The target is a Sel1 repeat family protein from Betaproteobacteria.

Target sequence: MLTPLAEQGDGPAMWMLASMPMVRDRALSDQDFDRLHRQRAEEAARQGSAEAMFFLGCELDQEPTVAESSRYFQEAAALGHTYAKWCHGLNMLSGRGVDRNETQGLTLIREAAAEKFEGAIQFLSHAYAQGSYGFPKSTELAAEWWAKLKDKDVIPF

Starting nanobody, numbered sequentially rather than by an antibody scheme: EVQLAESGGGLVEPGGSLRLSCAASGRSIIYMPMGWGRQAPGKQRELVATILFDGTTNYVDSVKGRFTISRDNAKNTVYLQMNSLKPEDTAVYYCNARYWDYGGRQRDSWGQGTQVTVSS

Predicted starting complex, target first:
Amino acid sequence: MLTPLAEQGDGPAMWMLASMPMVRDRALSDQDFDRLHRQRAEEAARQGSAEAMFFLGCELDQEPTVAESSRYFQEAAALGHTYAKWCHGLNMLSGRGVDRNETQGLTLIREAAAEKFEGAIQFLSHAYAQGSYGFPKSTELAAEWWAKLKDKDVIPF
Amino acid sequence: EVQLAESGGGLVEPGGSLRLSCAASGRSIIYMPMGWGRQAPGKQRELVATILFDGTTNYVDSVKGRFTISRDNAKNTVYLQMNSLKPEDTAVYYCNARYWDYGGRQRDSWGQGTQVTVSS
């Protein structure tokens, strides 16, 4: 299944194959293995794998590559990657690696929450509880969002 | 995956202070809620302080006003300043990160713990 799709240039299949566990060649150093894996992720990302884009965003999320990291999160988010919407949304709120844009950042966070990303749900609950980011302060809306969390062993806002 | 390493525990007299540190590696903590939990002998681990990605903090009632959680995103580190310590604060303290794996499933990562003992 995956091999024929990857040979046809399907980015998601290329990334799934690159990510599968395989017997590590003991002659490869950790650095050589990481470099090869990174190169395959970059190729899969060029071929449309939002998961590979997200992986690269995480790997580059430090100076001096924060701007490149943000671009990968942006590209993955544009393809519908929920976790990347969360990361890119937060980056846009703060201006990390991308120009600050609260409106678009909040739009991405709302999309991630609608897709049931629990970090984004927690964000919205908190924003209503505090009246942050231009949200109306509303204990009722904060509680409604809080109730959507599956794991409630965190300290409530 | 995120790795957490706690330090700063020790033996202290009642009313004393300690500052715990949690060094994170593997991923930037900037996108994650972070926290401190504790486990006293014979009890379940409980979260006592949390800090969100925007710096907002929350505490359980038993530590409010005495404990302060903070984060330094540039150092990828979270702190717990514990003041006015009481014997009931005696526990192993664990750093917590709430993150999401590549499949989008929520995970908790916990460190190895650091012992805090308040003599009675």

All structures and changes in binding described here are computed predictions, and none has been checked by experiment.

The first mutant combines S28→N and Y31→F in the binder's CDR1 and is predicted to be harmful. In the starting design, S28 rests against target D61, while Y31 lies among target D61, F73, C87, L90 and N91 and hydrogen-bonds to D61 and N91. Phenylalanine lacks the hydroxyl for those bonds, but the mutant cannot be placed reliably on the target, and either mutation could be responsible. The starting design remains the reference, the best design so far.

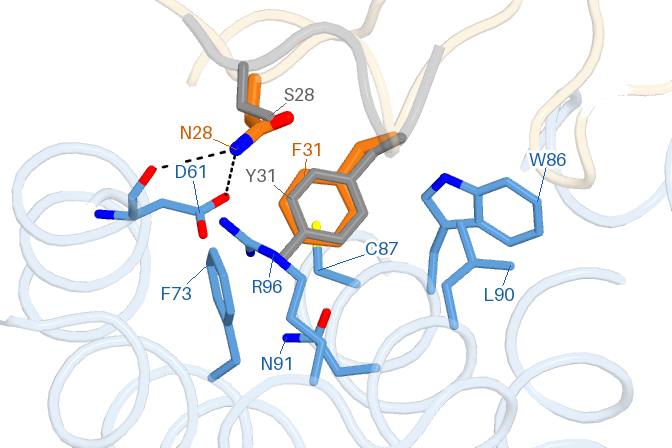
Y31→F and S28→N near target D61, F73, L90 and N91, with old side chains gray, new ones orange and target residues blue. In every panel, a dashed line is a polar contact in that particular model; only those that persist from model to model count as bonds in the text.

P33→I in CDR1, together with Y102→R in CDR3, is predicted to be helpful. Position 33 only grazes target Q122 with either side chain. Y102 lay against target F55 and C58, and the arginine keeps only F55, while binder Y31 loses its hydrogen bonds to target D61 and W86. These contacts do not explain the gain. Both mutations enter the reference.

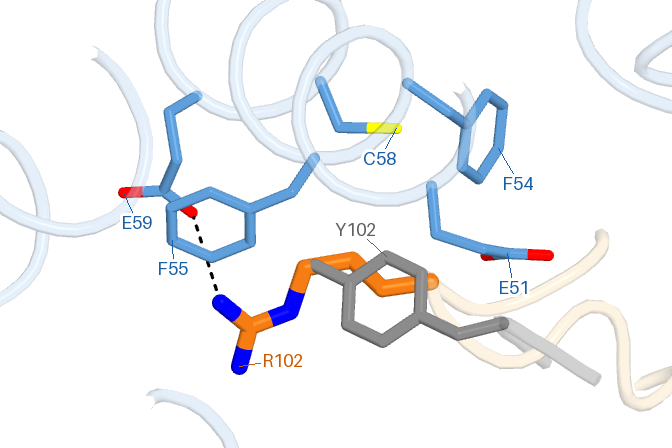
Y102→R beside target F55, C58 and E59.

For R27→N with Y31→I, both in CDR1, the prediction is strongly harmful. R27 touched target C58, and Y31 filled its site while hydrogen-bonding to target N91 and R96. A short, branched isoleucine probably cannot replace the ring or its hydroxyl, although no dependable pose emerges to show this, and R27→N may contribute. The reference is unchanged.

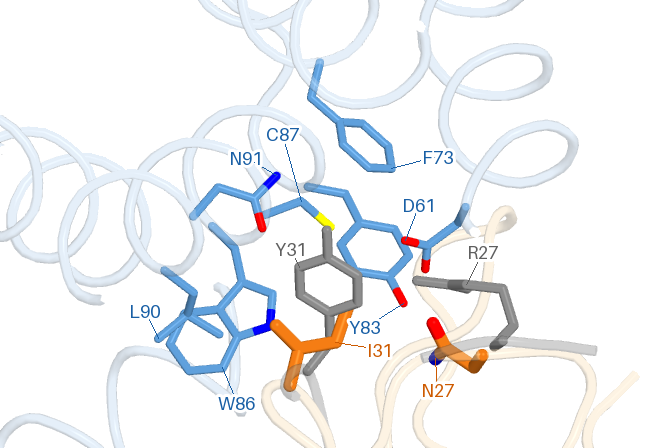
Y31→I and R27→N, with the mutant overlaid on the earlier pose, near target D61, F73, W86 and N91.

Pairing I33→P with N96→D at the base of CDR3 is predicted to be harmful. The restored proline meets target F157, which the aspartate also brushes, and binder Y31 regains its bonds to target D61 and W86. Added contacts evidently need not improve a design. The new negative charge might be poorly accommodated, but that is a guess. Neither mutation is kept.

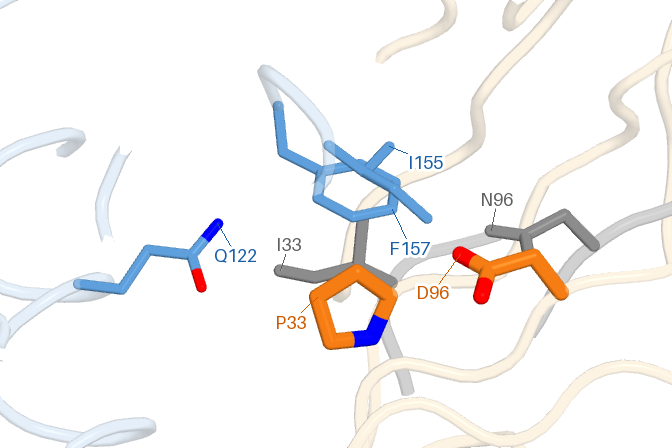
I33→P and N96→D near target Q122, I155 and F157.

F53→P in CDR2 and G104→P in CDR3 are together predicted to be helpful. F53 contacted target W86, L90 and F123. The smaller proline keeps W86 and L90, and the binder shifts so that its L52 and D54 take over F123. P104 makes no lasting contact here. Proline restricts the backbone, so either mutation might hold its loop in a useful shape. The pair is carried forward.

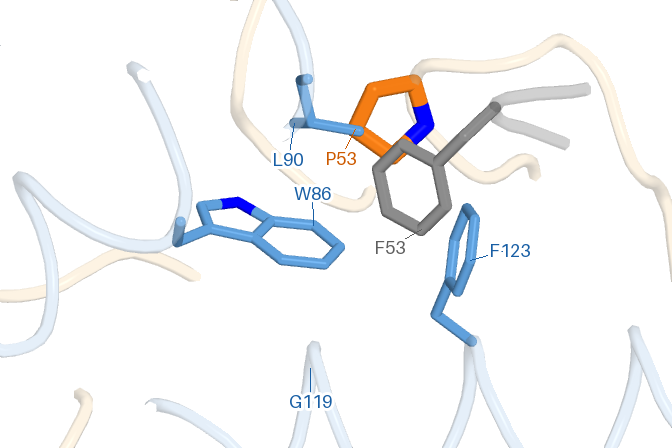
F53→P among target W86, L90, G119 and F123.

Strongly harmful is the prediction for Y31→I combined with R98→G in CDR3. The mutant gives up both the tyrosine and an arginine that hydrogen-bonded to the backbone of target D153, and glycine may also loosen the loop. Without a trustworthy pose, the damage cannot be apportioned. The reference stands.

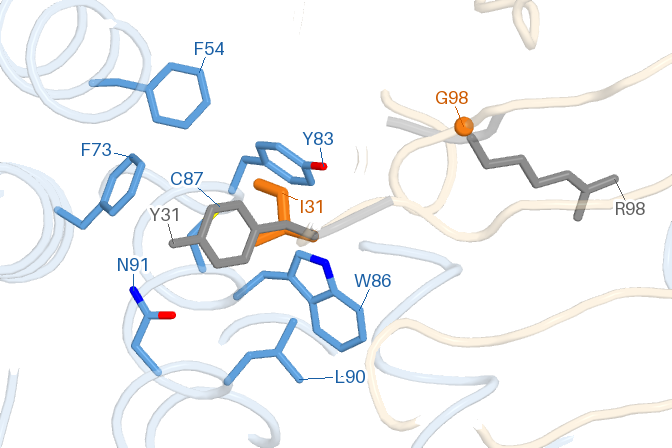
Y31→I and R98→G, with the mutant overlaid on the earlier pose, near target F73, W86, L90 and N91.

T50→N in CDR2 plus Q106→W in CDR3 is predicted to be harmless, with no clear benefit. The asparagine preserves contact with target I155 and adds a hydrogen bond to target Q122. Where Q106 only skimmed target E118 and D151, tryptophan covers F117, E118 and G119. Meanwhile binder T56 and V60 lose their contacts with target H126 and I155, so gains and losses may cancel. Neither mutation is adopted.

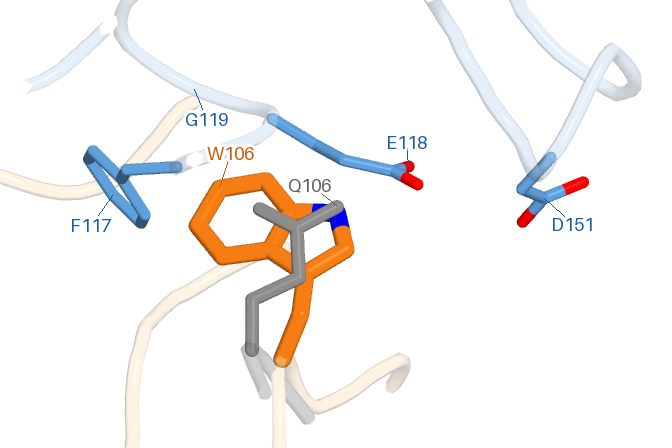
Q106→W beside target F117, E118, G119 and D151.

On its own, I33→P is predicted to be harmless. The position trades target Q122 for W86 and G119. Binder R45 gains a salt bridge to target D153, while several CDR2 contacts lapse. This tolerance suggests that Y102→R drove the earlier gain and N96→D the earlier loss, though the reference has changed since then. Isoleucine stays.

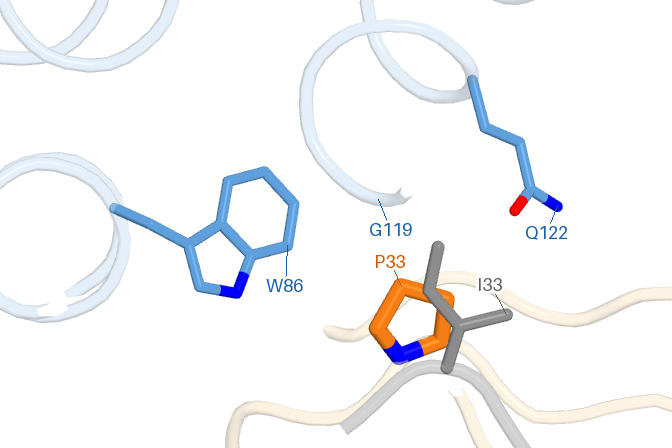
I33→P near target W86, G119 and Q122.

The single mutation Y31→S is predicted to be very harmful. Tyrosine contacted target D61, F73, C87, L90 and N91, whereas serine holds on to nothing and the binder moves. Serine has a hydroxyl too, but apparently the site needs the large ring that fills it and carries the hydroxyl out to its partners. Y31 is retained.

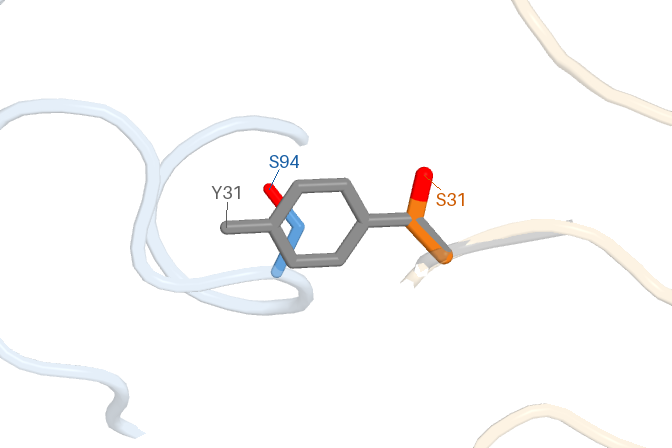
Y31→S near target S94, with the previous binder overlaid on the new pose.

N58→H in CDR2 is predicted to be harmless but no improvement. Asparagine hydrogen-bonded to target H126 and to the backbone of target I155 and P156. Histidine keeps the H126 bond and leans against that residue, which may make up for losing the others. The reference keeps N58.

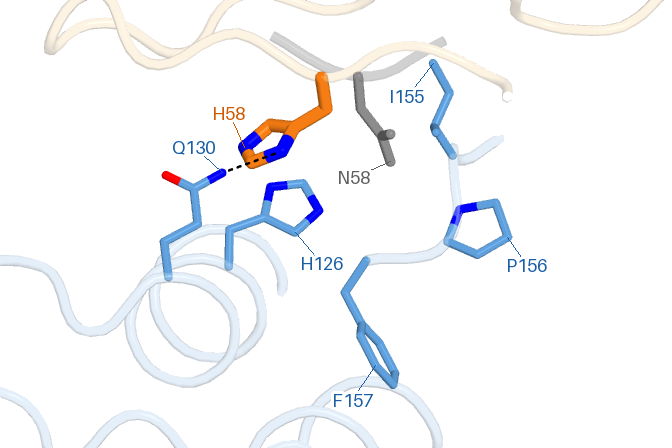
N58→H among target H126, I155, P156 and F157.

With D54→G in CDR2, the predicted effect is severely harmful. The aspartate lay against target F123 and hydrogen-bonded to target Y133, its carboxylate being a good acceptor for a tyrosine hydroxyl. Glycine scarcely reaches Y133, and binder T56 also leaves target H126. Lost side-chain contacts and a floppier loop are both plausible causes. D54 stays.

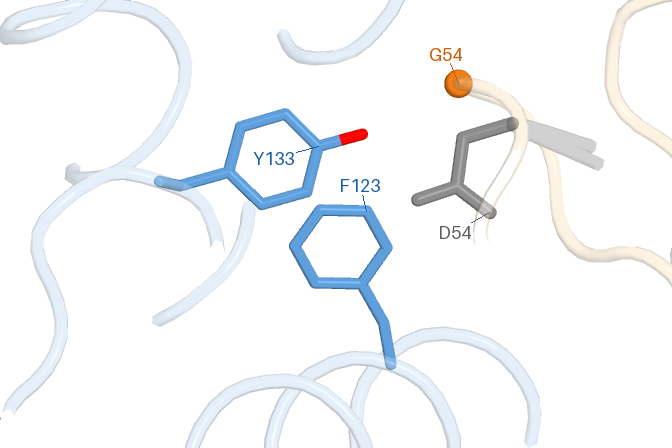
D54→G beside target F123 and Y133.

P53→A is predicted to be strongly harmful. Proline touched target W86 and L90, but alanine reaches only L90, and binder L52 and T56 come away from target F123 and H126. Being small is therefore not enough. The proline ring probably both supplies a surface for W86 and positions its neighbors, and it remains in the reference.

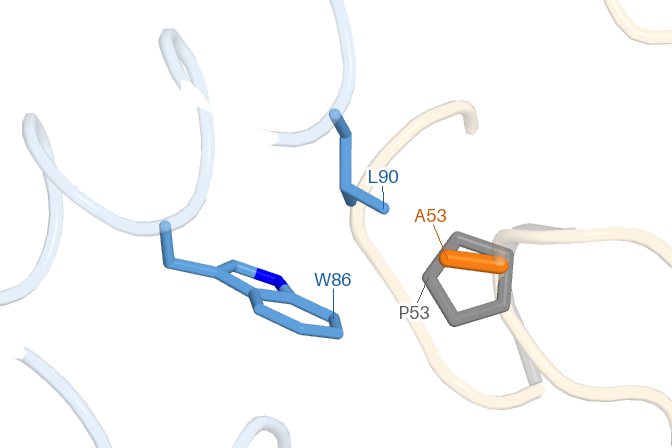
P53→A beside target W86 and L90.

Y99→I in CDR3 is predicted to be helpful. The tyrosine only brushed target Y83, and isoleucine has no persistent target contact. Next door, however, binder R98 gains a hydrogen bond to target Q122 and a contact with V154, while binder N58 now rests on target H126 instead of bonding to it. The benefit seems indirect, perhaps because a β-branched residue favors a backbone shape that presents R98 well. This mutant becomes the reference.

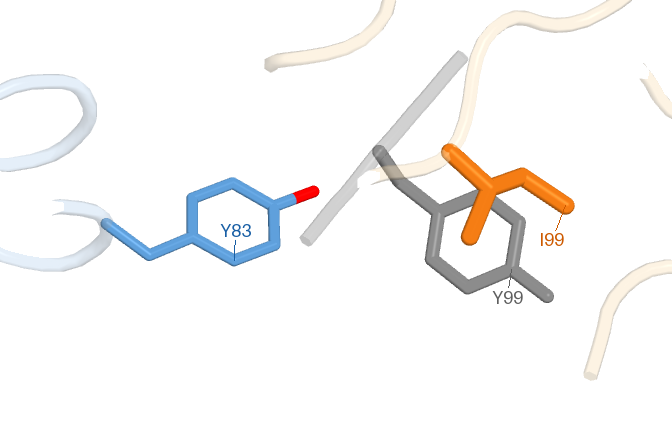
Y99→I near target Y83.

Combining Y31→F with T56→V in CDR2 is predicted to be harmful. Valine touches target H126 as threonine did. Phenylalanine keeps the ring's contacts and the backbone bond to target W86, but loses the hydrogen bonds to target D61 and N91. Binder R98 also loses its bond to target Q122. The missing tyrosine hydroxyl is a likely cause, although T56→V is not tested separately. Both are discarded.

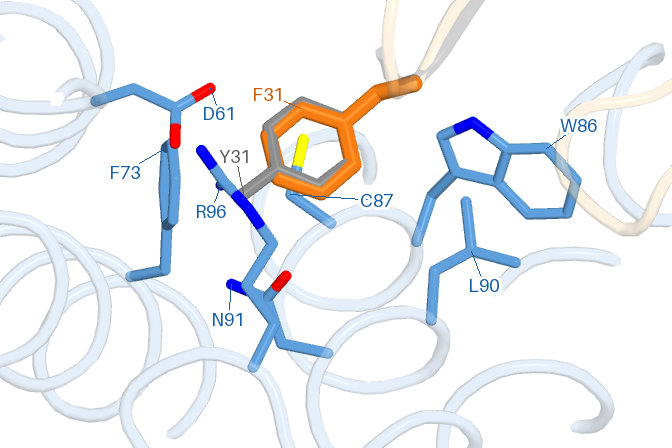
Y31→F among target D61, F73, W86, L90 and N91.

The mutant carrying I33→L and P53→F is predicted to be very harmful. Leucine has a weaker hold on target Q122 than isoleucine had. Phenylalanine adds target L93 and F123 to the proline's contacts, but binder L52 and D54 lose F123, and binder N58 slips off target H126. The bulky ring seems to gain its contacts at its neighbors' expense. The reference does not change.

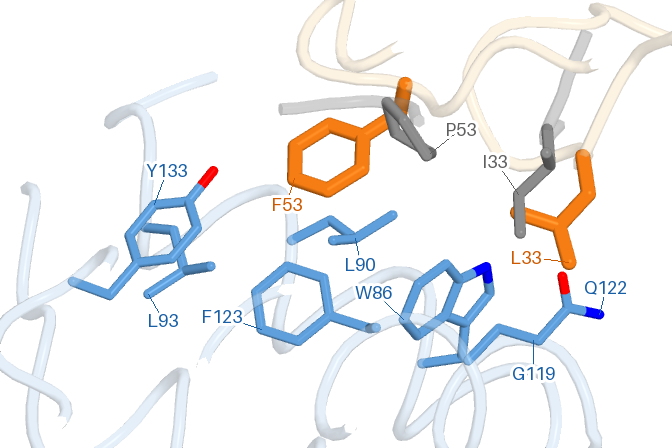
P53→F and I33→L near target W86, L90, Q122 and F123.

P53→F paired with R105→E in CDR3 is also predicted to be strongly harmful. Again phenylalanine takes target F123 from binder L52 and D54. R105 lay along target K150, and glutamate makes no stable contact despite its complementary charge. The repeated pattern points toward P53→F, without clearing R105→E. Neither is kept.

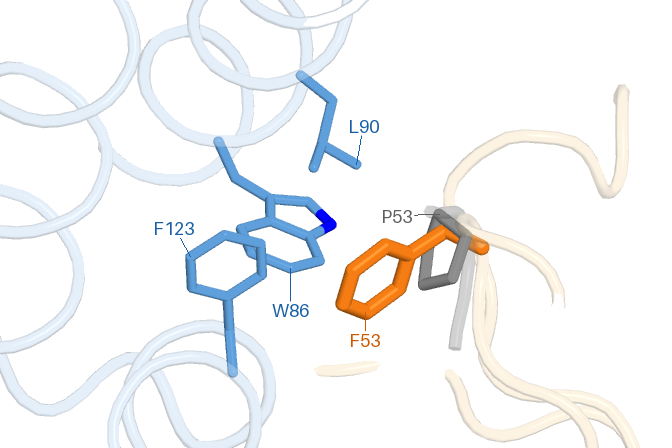
P53→F beside target W86, L90 and F123.

R98→M is predicted to be harmless. Arginine hydrogen-bonded to target Q122 and the D153 backbone and touched target V154, while methionine just grazes Q122. Binder Q106 gains a contact with target E118, perhaps in compensation. The arginine's bonds look dispensable, which casts doubt on them as the reason Y99→I helped. The reference keeps R98.

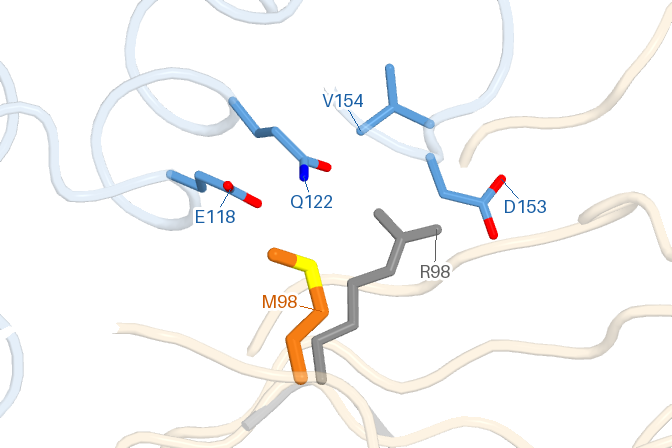
R98→M near target E118, Q122, D153 and V154.

The best design overall carries P33→I, F53→P, Y99→I, Y102→R and G104→P. It is predicted to bind far better than the starting nanobody, with a confidently modelled interface.

Final sequence: EVQLAESGGGLVEPGGSLRLSCAASGRSIIYMIMGWGRQAPGKQRELVATILPDGTTNYVDSVKGRFTISRDNAKNTVYLQMNSLKPEDTAVYYCNARIWDRGPRQRDSWGQGTQVTVSS

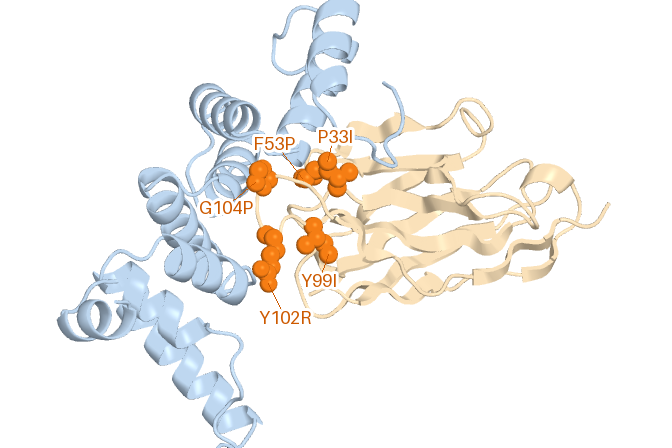
The final complex, with the target pale blue, the binder pale orange and side chains that differ from the start shown as orange spheres.

Against this target, the predictions favor tyrosine at binder position 31, with its ring against target F73, C87 and L90 and its hydroxyl able to reach D61 and N91. Every mutant that replaces it fares worse. In CDR2 they favor proline at 53 against target W86 and L90, leaving target F123 to binder L52 and D54, and aspartate at 54 to bond with target Y133. Alanine or phenylalanine at 53 and glycine at 54 are best avoided.

In CDR3, the predictions favor isoleucine over tyrosine at 99, while R102 and P104 are supported only as members of pairs. Binder W100 covers target Y83, F117 and G119, and binder L47, T50 and V60 surround target I155, though the need for these side chains is not tested individually. Positions 33, 58 and 98 tolerate the single substitutions tried, as do 50 and 106 when changed together. Extra contacts alone bring no reliable predicted gain, particularly when a larger side chain displaces those its neighbors already make.